# Mutating an antibody Fv against ribosomal protein uS17c

The target is small ribosomal subunit protein uS17c. The binding site combines a strand near its C-terminus, the tail that follows, a neighbouring strand and a nearby loop.

Target sequence: MRQNFVGMVVSNAMEKTVKVKVIRQKLHPIVLKTMKTHKNYLAHDENQLCALGDVVRIEACRPLSKHKKFSVAEIVQSKKV

Starting Fv: VH: QVQLQESGPGLVAPSQSLSITCTVSGFSLTIYNVNWVRQPPGKGLEWLGMIYYDDDTRYNSALKSRLSISKDNSKSQVFLKMNSLHTDDTARYYCARSSGSYLAYWGQGTTLTVSS VL: DIVLTQSPASLSASVGETVTITCRASGNIGNRLAWYQQKQGKSPQLLVYYAKVLADGVPSRFSGSGSGTQYSLKINSLQPEDFGSYYCQHYYVSPYTFGGGTKLEIK

Predicted structure:
Amino acid sequence: MRQNFVGMVVSNAMEKTVKVKVIRQKLHPIVLKTMKTHKNYLAHDENQLCALGDVVRIEACRPLSKHKKFSVAEIVQSKKV
Amino acid sequence: QVQLQESGPGLVAPSQSLSITCTVSGFSLTIYNVNWVRQPPGKGLEWLGMIYYDDDTRYNSALKSRLSISKDNSKSQVFLKMNSLHTDDTARYYCARSSGSYLAYWGQGTTLTVSS
Amino acid sequence: DIVLTQSPASLSASVGETVTITCRASGNIGNRLAWYQQKQGKSPQLLVYYAKVLADGVPSRFSGSGSGTQYSLKINSLQPEDFGSYYCQHYYVSPYTFGGGTKLEIK
């Protein structure tokens, strides 16, 4: 029911907030081919667990601000060590 | 629904090799990593190793020379192989899914007995 | 390799008591610590990750704390269903070792 996406953390400089890059595929209305685009989302990270380069799943939540309507649901992949 | 299920031979003679299969459902092996953990009877948990989404692997330092972990993404199966078995390898063997942090999803485990 | 030392190895307590189990790491693990509960004959179940974050469905009487090399699991108001074994595990750097375990028995 809730929208969710998988993407990469590209910024974690904001307090309890990460910027997540999500790759999207859309049918181009003129060329009629599937095109890859990306969109950045702000997602809430309450416990500040995300690091740059982490792959995360974000879920739609009640708006936390004008531009923050997602929260981090899961860190899917972290840096290999 | 995330599920993992181990299957193995049950009983194996010393010096032979073990092969255990972890069959998964509800998630993709191209996205999530899988770990192997064992527990000898009456003893604690021992991490054996893991395989990453991209086939990279990590192993328990003491067992590294005897272990091999591989997978088949299309069959949703992860394989644990262990050579040169001895009676100390008698244990319950678990597979578990990790994301970047922790083991929230575990199989029920399968028992291996190493005995003549 | 990072070694995790759990204490005590075994513990008896009454329903309603508060107990604390400790996990000491041989090097800094940066809060990359999980706690698991294992009831007799069952698979381990995640209680806590990142040292202090409760897993979904875990009662609030459980709490994790610590940093650096010293970590604790606290169980307030112990219930009959809390008996079993408890394990810590780090995931800071491979190998991702477990502590030796703590067996909790209810008086």

Binder residues are marked HC (heavy chain) or LC (light chain) and numbered sequentially along each chain; unmarked residues belong to the target. Initially, the HC loops engage the stretch from Glu74 to Lys80, while LC CDR2 meets Asn47, Leu49 and Ile75. All structures and outcomes here come from computation, with nothing measured at the bench. Each mutant is compared with the working design, meaning the best one so far.

## HC serine 99 to aspartate

This CDR3 mutation is predicted to be strongly deleterious. HC Ser99 hydrogen-bonds to Glu74 and rests against Val76, whereas the mutant cannot be placed reliably on the target. Repulsion between the new carboxylate and Glu74 is a likely cause.

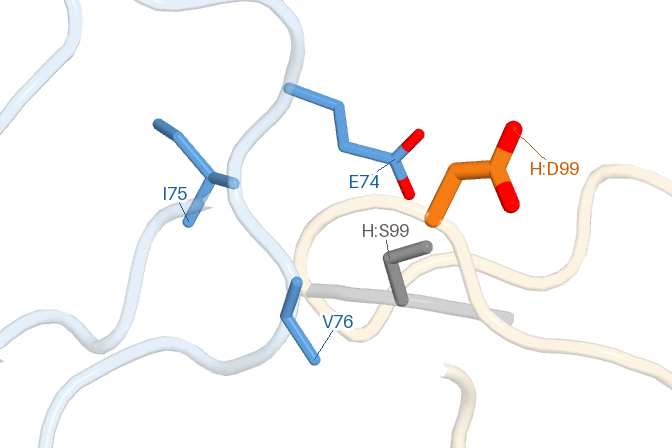
HC serine 99 (gray) to aspartate (orange), with target Glu74, Ile75 and Val76 in blue. Each close-up shows one of several predicted models, with close polar atoms joined by dashes; the discussion ignores those that don't recur across predictions.

## HC aspartate 56 to tyrosine

Tyrosine at this CDR2 position is predicted to be neutral and is not kept. A salt bridge to Lys80 gives way to packing against the same lysine, while HC Arg58 and LC Ser94 pick up contacts with Val81. These gains may offset the lost charge pair.

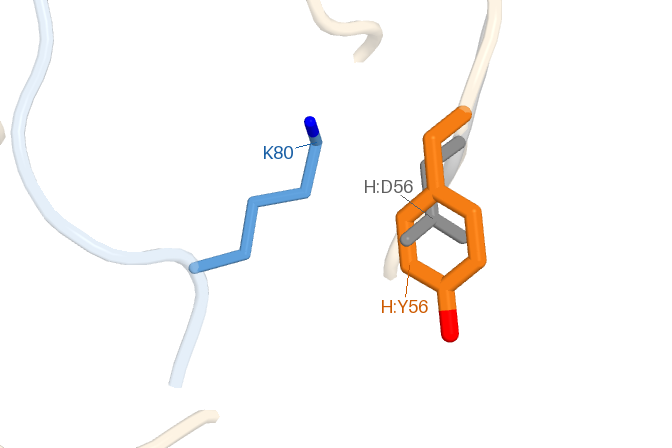
HC aspartate 56 to tyrosine, beside target Lys80.

## HC asparagine 33 to proline

The proline mutant in CDR1 ranks lower. It still touches Gln77, but the hydrogen bonds to that residue from HC Asn33 and the HC Ile31 backbone both disappear. New packing elsewhere, against Val76 and Val81, apparently fails to compensate.

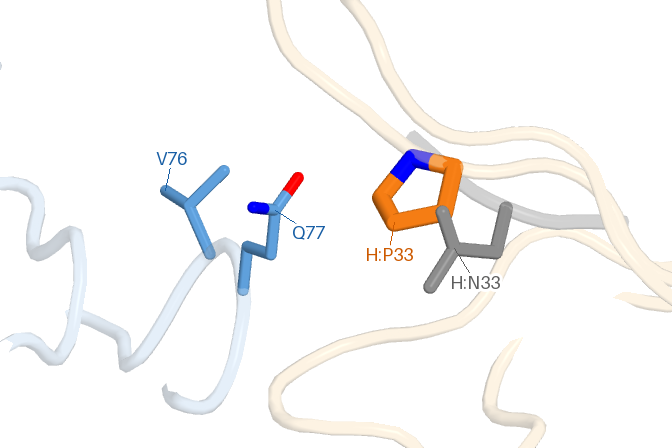
HC asparagine 33 to proline, with target Val76 and Gln77.

## HC serine 101 to leucine

This CDR3 mutation is predicted to be beneficial and joins the working design. The serine has no lasting target contact, while leucine grazes Ser78, Lys79 and Val81. LC Ser94 also gains a main-chain hydrogen bond with Val81, so the larger side chain may help settle the target's tail.

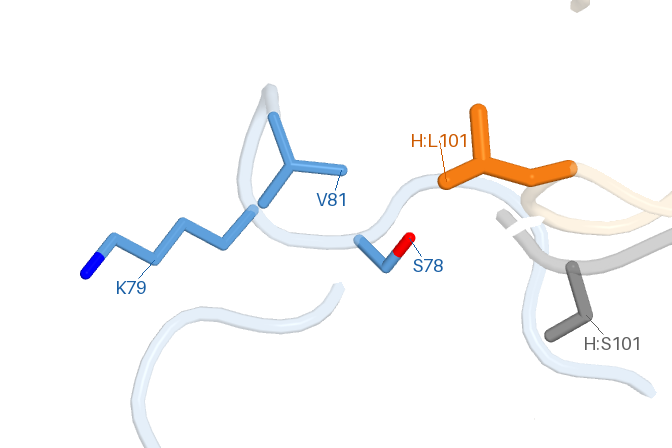
HC serine 101 to leucine, with target Ser78, Lys79 and Val81.

## LC tyrosine 50 to arginine

With arginine here in CDR2, the Fv scores far below the working design. LC Tyr50 lies against Leu49, and the mutant yields no trustworthy binding geometry. A flexible, charged side chain is probably a poor cover for that hydrophobic residue.

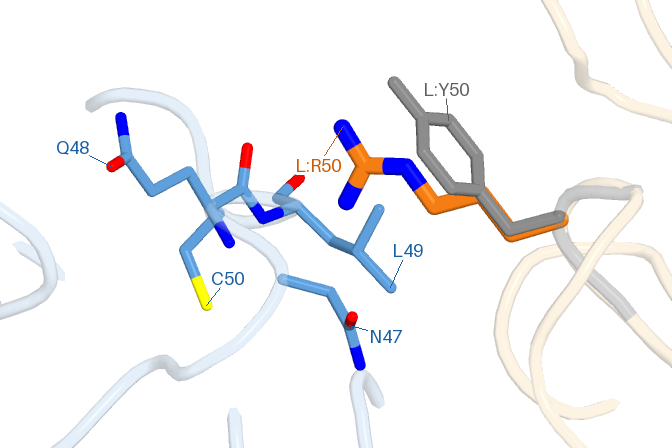
LC tyrosine 50 to arginine, overlaid on the earlier pose, with target Asn47, Gln48, Leu49 and Cys50.

## HC aspartate 54 to asparagine

This CDR2 mutation is expected to reduce affinity sharply. HC Asp54 forms a salt bridge with Lys80, and with asparagine the complex is no longer modelled with confidence. The side chains are nearly the same shape, which points to the missing charge.

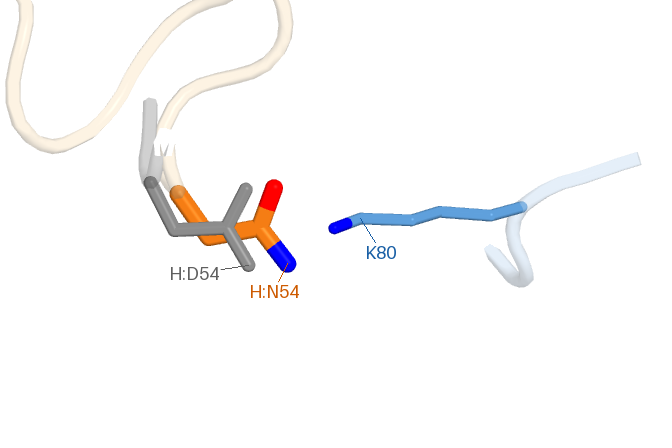
HC aspartate 54 to asparagine, overlaid on the earlier pose, with target Lys80.

## LC tyrosine 91 to arginine

Arginine at this CDR3 position ranks lower. The tyrosine only brushes Val81, and arginine finds no stable partner on the target. Packing appears at Ser78 and Leu49, but HC Gly100 loses its backbone hydrogen bond with Val76, suggesting an indirect cost to strand pairing.

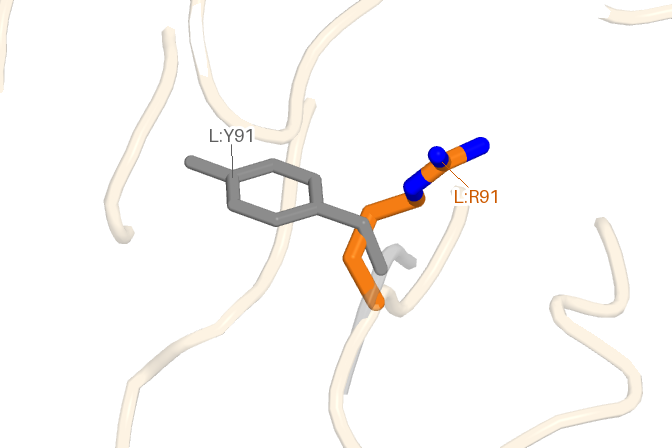
LC tyrosine 91 to arginine, with no target residue near enough to draw.

## LC tyrosine 50 to isoleucine

Isoleucine is predicted to be highly deleterious. The tyrosine's packing against Leu49 is replaced by an uncertain docking arrangement. Since isoleucine is nonpolar, hydrophobicity alone seems insufficient here; the reach or flat face of a ring may matter.

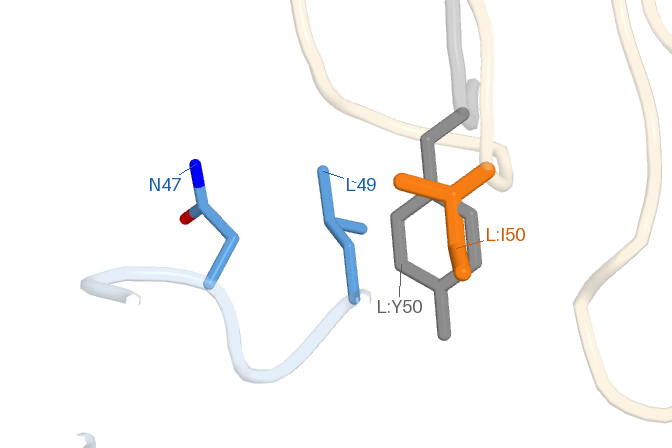
LC tyrosine 50 to isoleucine, with target Asn47 and Leu49.

## HC isoleucine 31 to leucine

This CDR1 mutant scores above the working design and replaces it. Both residues hydrogen-bond to Gln77 through the backbone. Elsewhere, HC Tyr53 gains packing against Lys80 and LC Tyr49 against Leu49, while HC Asn33 loses its bond to Gln77. The unchanged local contact does not explain the gain, which may reflect a shift in how the Fv sits.

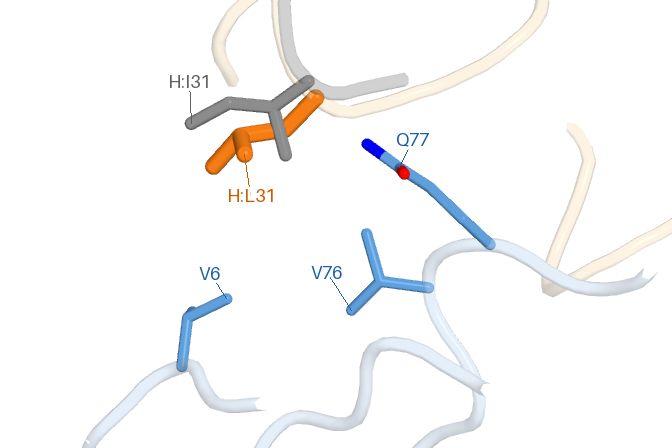
HC isoleucine 31 to leucine, with target Val6, Val76 and Gln77.

## HC tyrosine 53 to methionine

Methionine at this CDR2 position is expected to reduce affinity. The tyrosine contacts both Gln77 and Lys80, but methionine retains only Gln77. Although the HC Asn33 bond to Gln77 returns, a broad ring spanning both residues appears to be worth more.

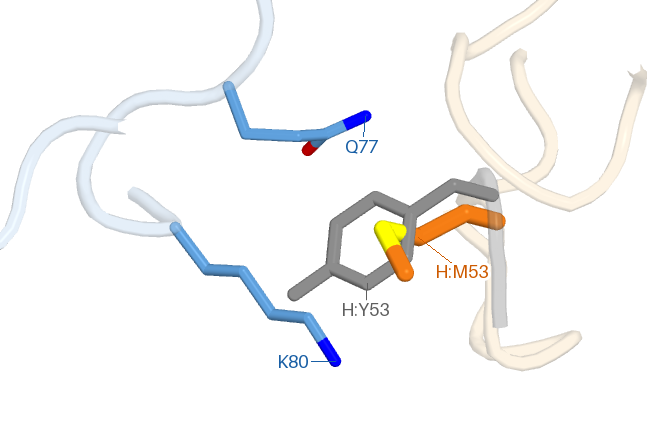
HC tyrosine 53 to methionine, with target Gln77 and Lys80.

## LC tyrosine 50 to phenylalanine

The phenylalanine mutant ranks about level, so tyrosine stays. The new ring preserves the Leu49 contact and also reaches Ile75, while LC Val53 gains contact with Leu49. Taken with arginine and isoleucine, this suggests that the aromatic ring matters and the hydroxyl is dispensable.

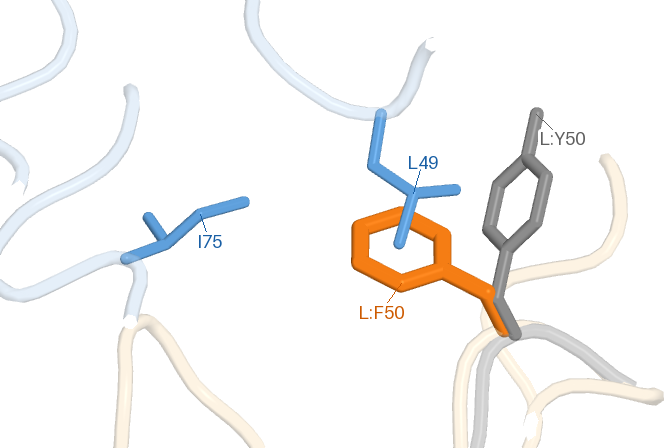
LC tyrosine 50 to phenylalanine, with target Leu49 and Ile75.

## LC tyrosine 49 to aspartate

This framework mutation is predicted to be deleterious. LC Tyr49 sits against the target's Leu49, which aspartate hardly reaches. The likely cost is exchanging a large packing surface for a charge beside a hydrophobic side chain.

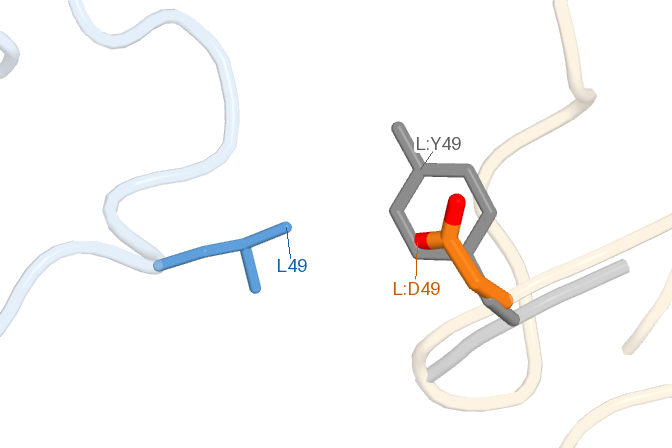
LC tyrosine 49 to aspartate, beside target Leu49.

## HC serine 99 to proline

Proline scores below the working design, in which HC Ser99 both touches Glu74 and hydrogen-bonds to it. The mutant keeps only the packing. Proline has neither a hydroxyl nor a backbone NH to offer the carboxylate, which plausibly explains the drop.

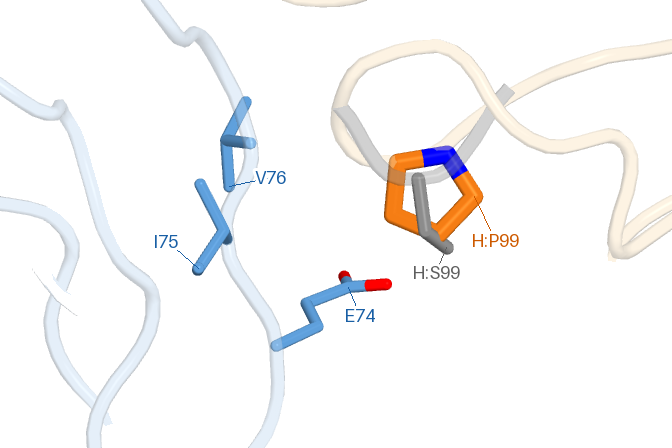
HC serine 99 to proline, with target Glu74, Ile75 and Val76.

## HC serine 99 to isoleucine

The isoleucine mutant ranks far lower. It trades the serine's Glu74 interactions for packing against Ile75, and HC Tyr53 loses Lys80, although HC Asn33 regains Gln77. Together with aspartate and proline, this argues for a small, uncharged hydrogen-bond donor here.

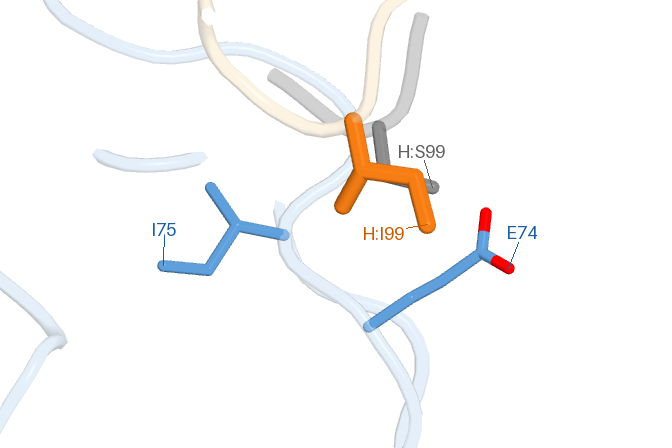
HC serine 99 to isoleucine, with target Glu74 and Ile75.

## HC tyrosine 53 to threonine

Threonine is predicted to be deleterious. Where the ring covers Gln77 and Lys80, the short side chain only skims Gln77. As with methionine, the restored HC Asn33 bond to Gln77 seems too little to repay the lost packing.

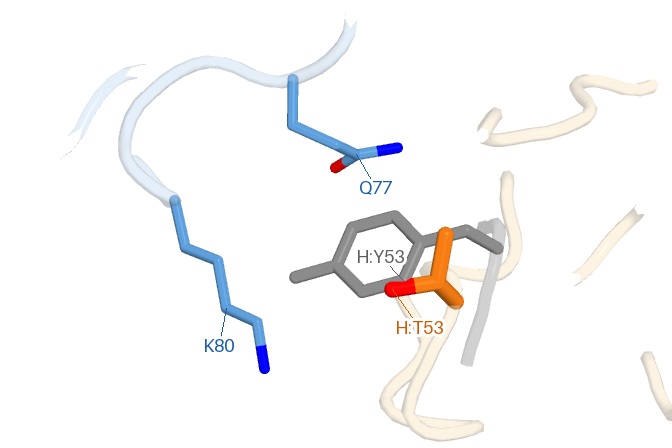
HC tyrosine 53 to threonine, with target Gln77 and Lys80.

## LC tyrosine 96 to asparagine

This CDR3 mutation is expected to enhance affinity and is carried forward. The tyrosine hydrogen-bonds to the Val81 backbone, whereas asparagine makes only glancing contact, and the LC Ser94 bond to Val81 goes too. In exchange, HC Tyr52 and HC Arg58 hydrogen-bond to that backbone, and HC Leu101 packs against the valine. Removing the bulky ring may let the tail settle toward the HC.

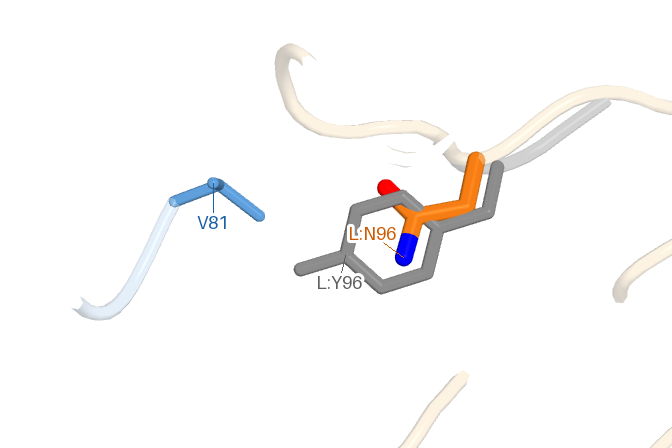
LC tyrosine 96 to asparagine, beside target Val81.

## HC aspartate 54 to glutamine

Glutamine scores far below the working design. It removes the carboxylate that pairs with Lys80, and no dependable model of the complex emerges. Neutral amides of either length fare badly, strengthening the inference that this position needs its charge.

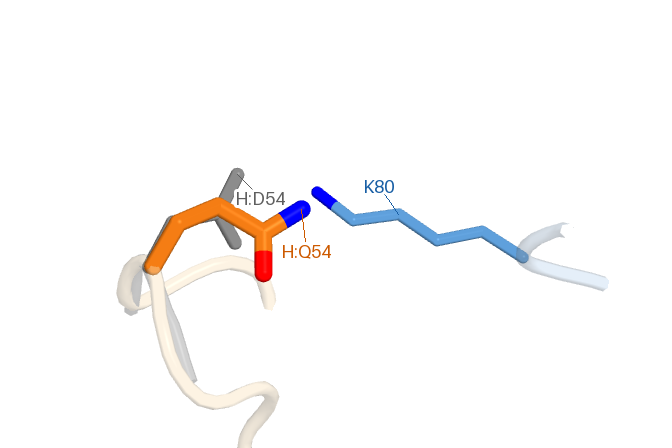
HC aspartate 54 to glutamine, overlaid on the earlier pose, with target Lys80.

## The resulting Fv and the target's preferences

The best design combines HC serine 101 to leucine, HC isoleucine 31 to leucine and LC tyrosine 96 to asparagine. It ranks far higher than the starting Fv, and its interface is predicted with confidence.

Final Fv: VH: QVQLQESGPGLVAPSQSLSITCTVSGFSLTLYNVNWVRQPPGKGLEWLGMIYYDDDTRYNSALKSRLSISKDNSKSQVFLKMNSLHTDDTARYYCARSSGLYLAYWGQGTTLTVSS VL: DIVLTQSPASLSASVGETVTITCRASGNIGNRLAWYQQKQGKSPQLLVYYAKVLADGVPSRFSGSGSGTQYSLKINSLQPEDFGSYYCQHYYVSPNTFGGGTKLEIK

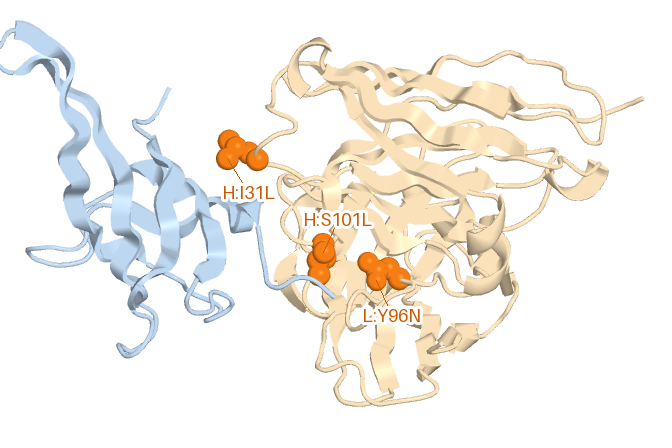
The final complex, with the target in pale blue, the binder in pale orange and the mutated side chains as orange spheres.

Along the target strand, the predictions favor polar partners for Glu74: HC Tyr32, HC Arg97 and a small donor such as HC Ser99. Backbone hydrogen bonds run from HC Gly100 to Ile75 and Val76, and from HC Leu31 to Gln77.

At Lys80, they favor a negative charge at HC position 54, with the rings of HC Tyr52 and HC Tyr53 alongside; the HC Asp56 salt bridge appears replaceable by tyrosine packing. Val81 is best served by hydrophobic HC Leu101, hydrogen bonds from HC Tyr52 and HC Arg58, and the smaller asparagine at LC position 96. The target's Leu49 prefers aromatic cover from LC positions 49 and 50.

The predictions argue against neutralizing HC Asp54, putting an acid, proline or bulky residue in place of HC Ser99, or removing the rings of HC Tyr53, LC Tyr49 and LC Tyr50. They also disfavor proline at HC position 33 and arginine at LC position 91, each of which comes with a lost backbone hydrogen bond to the target strand.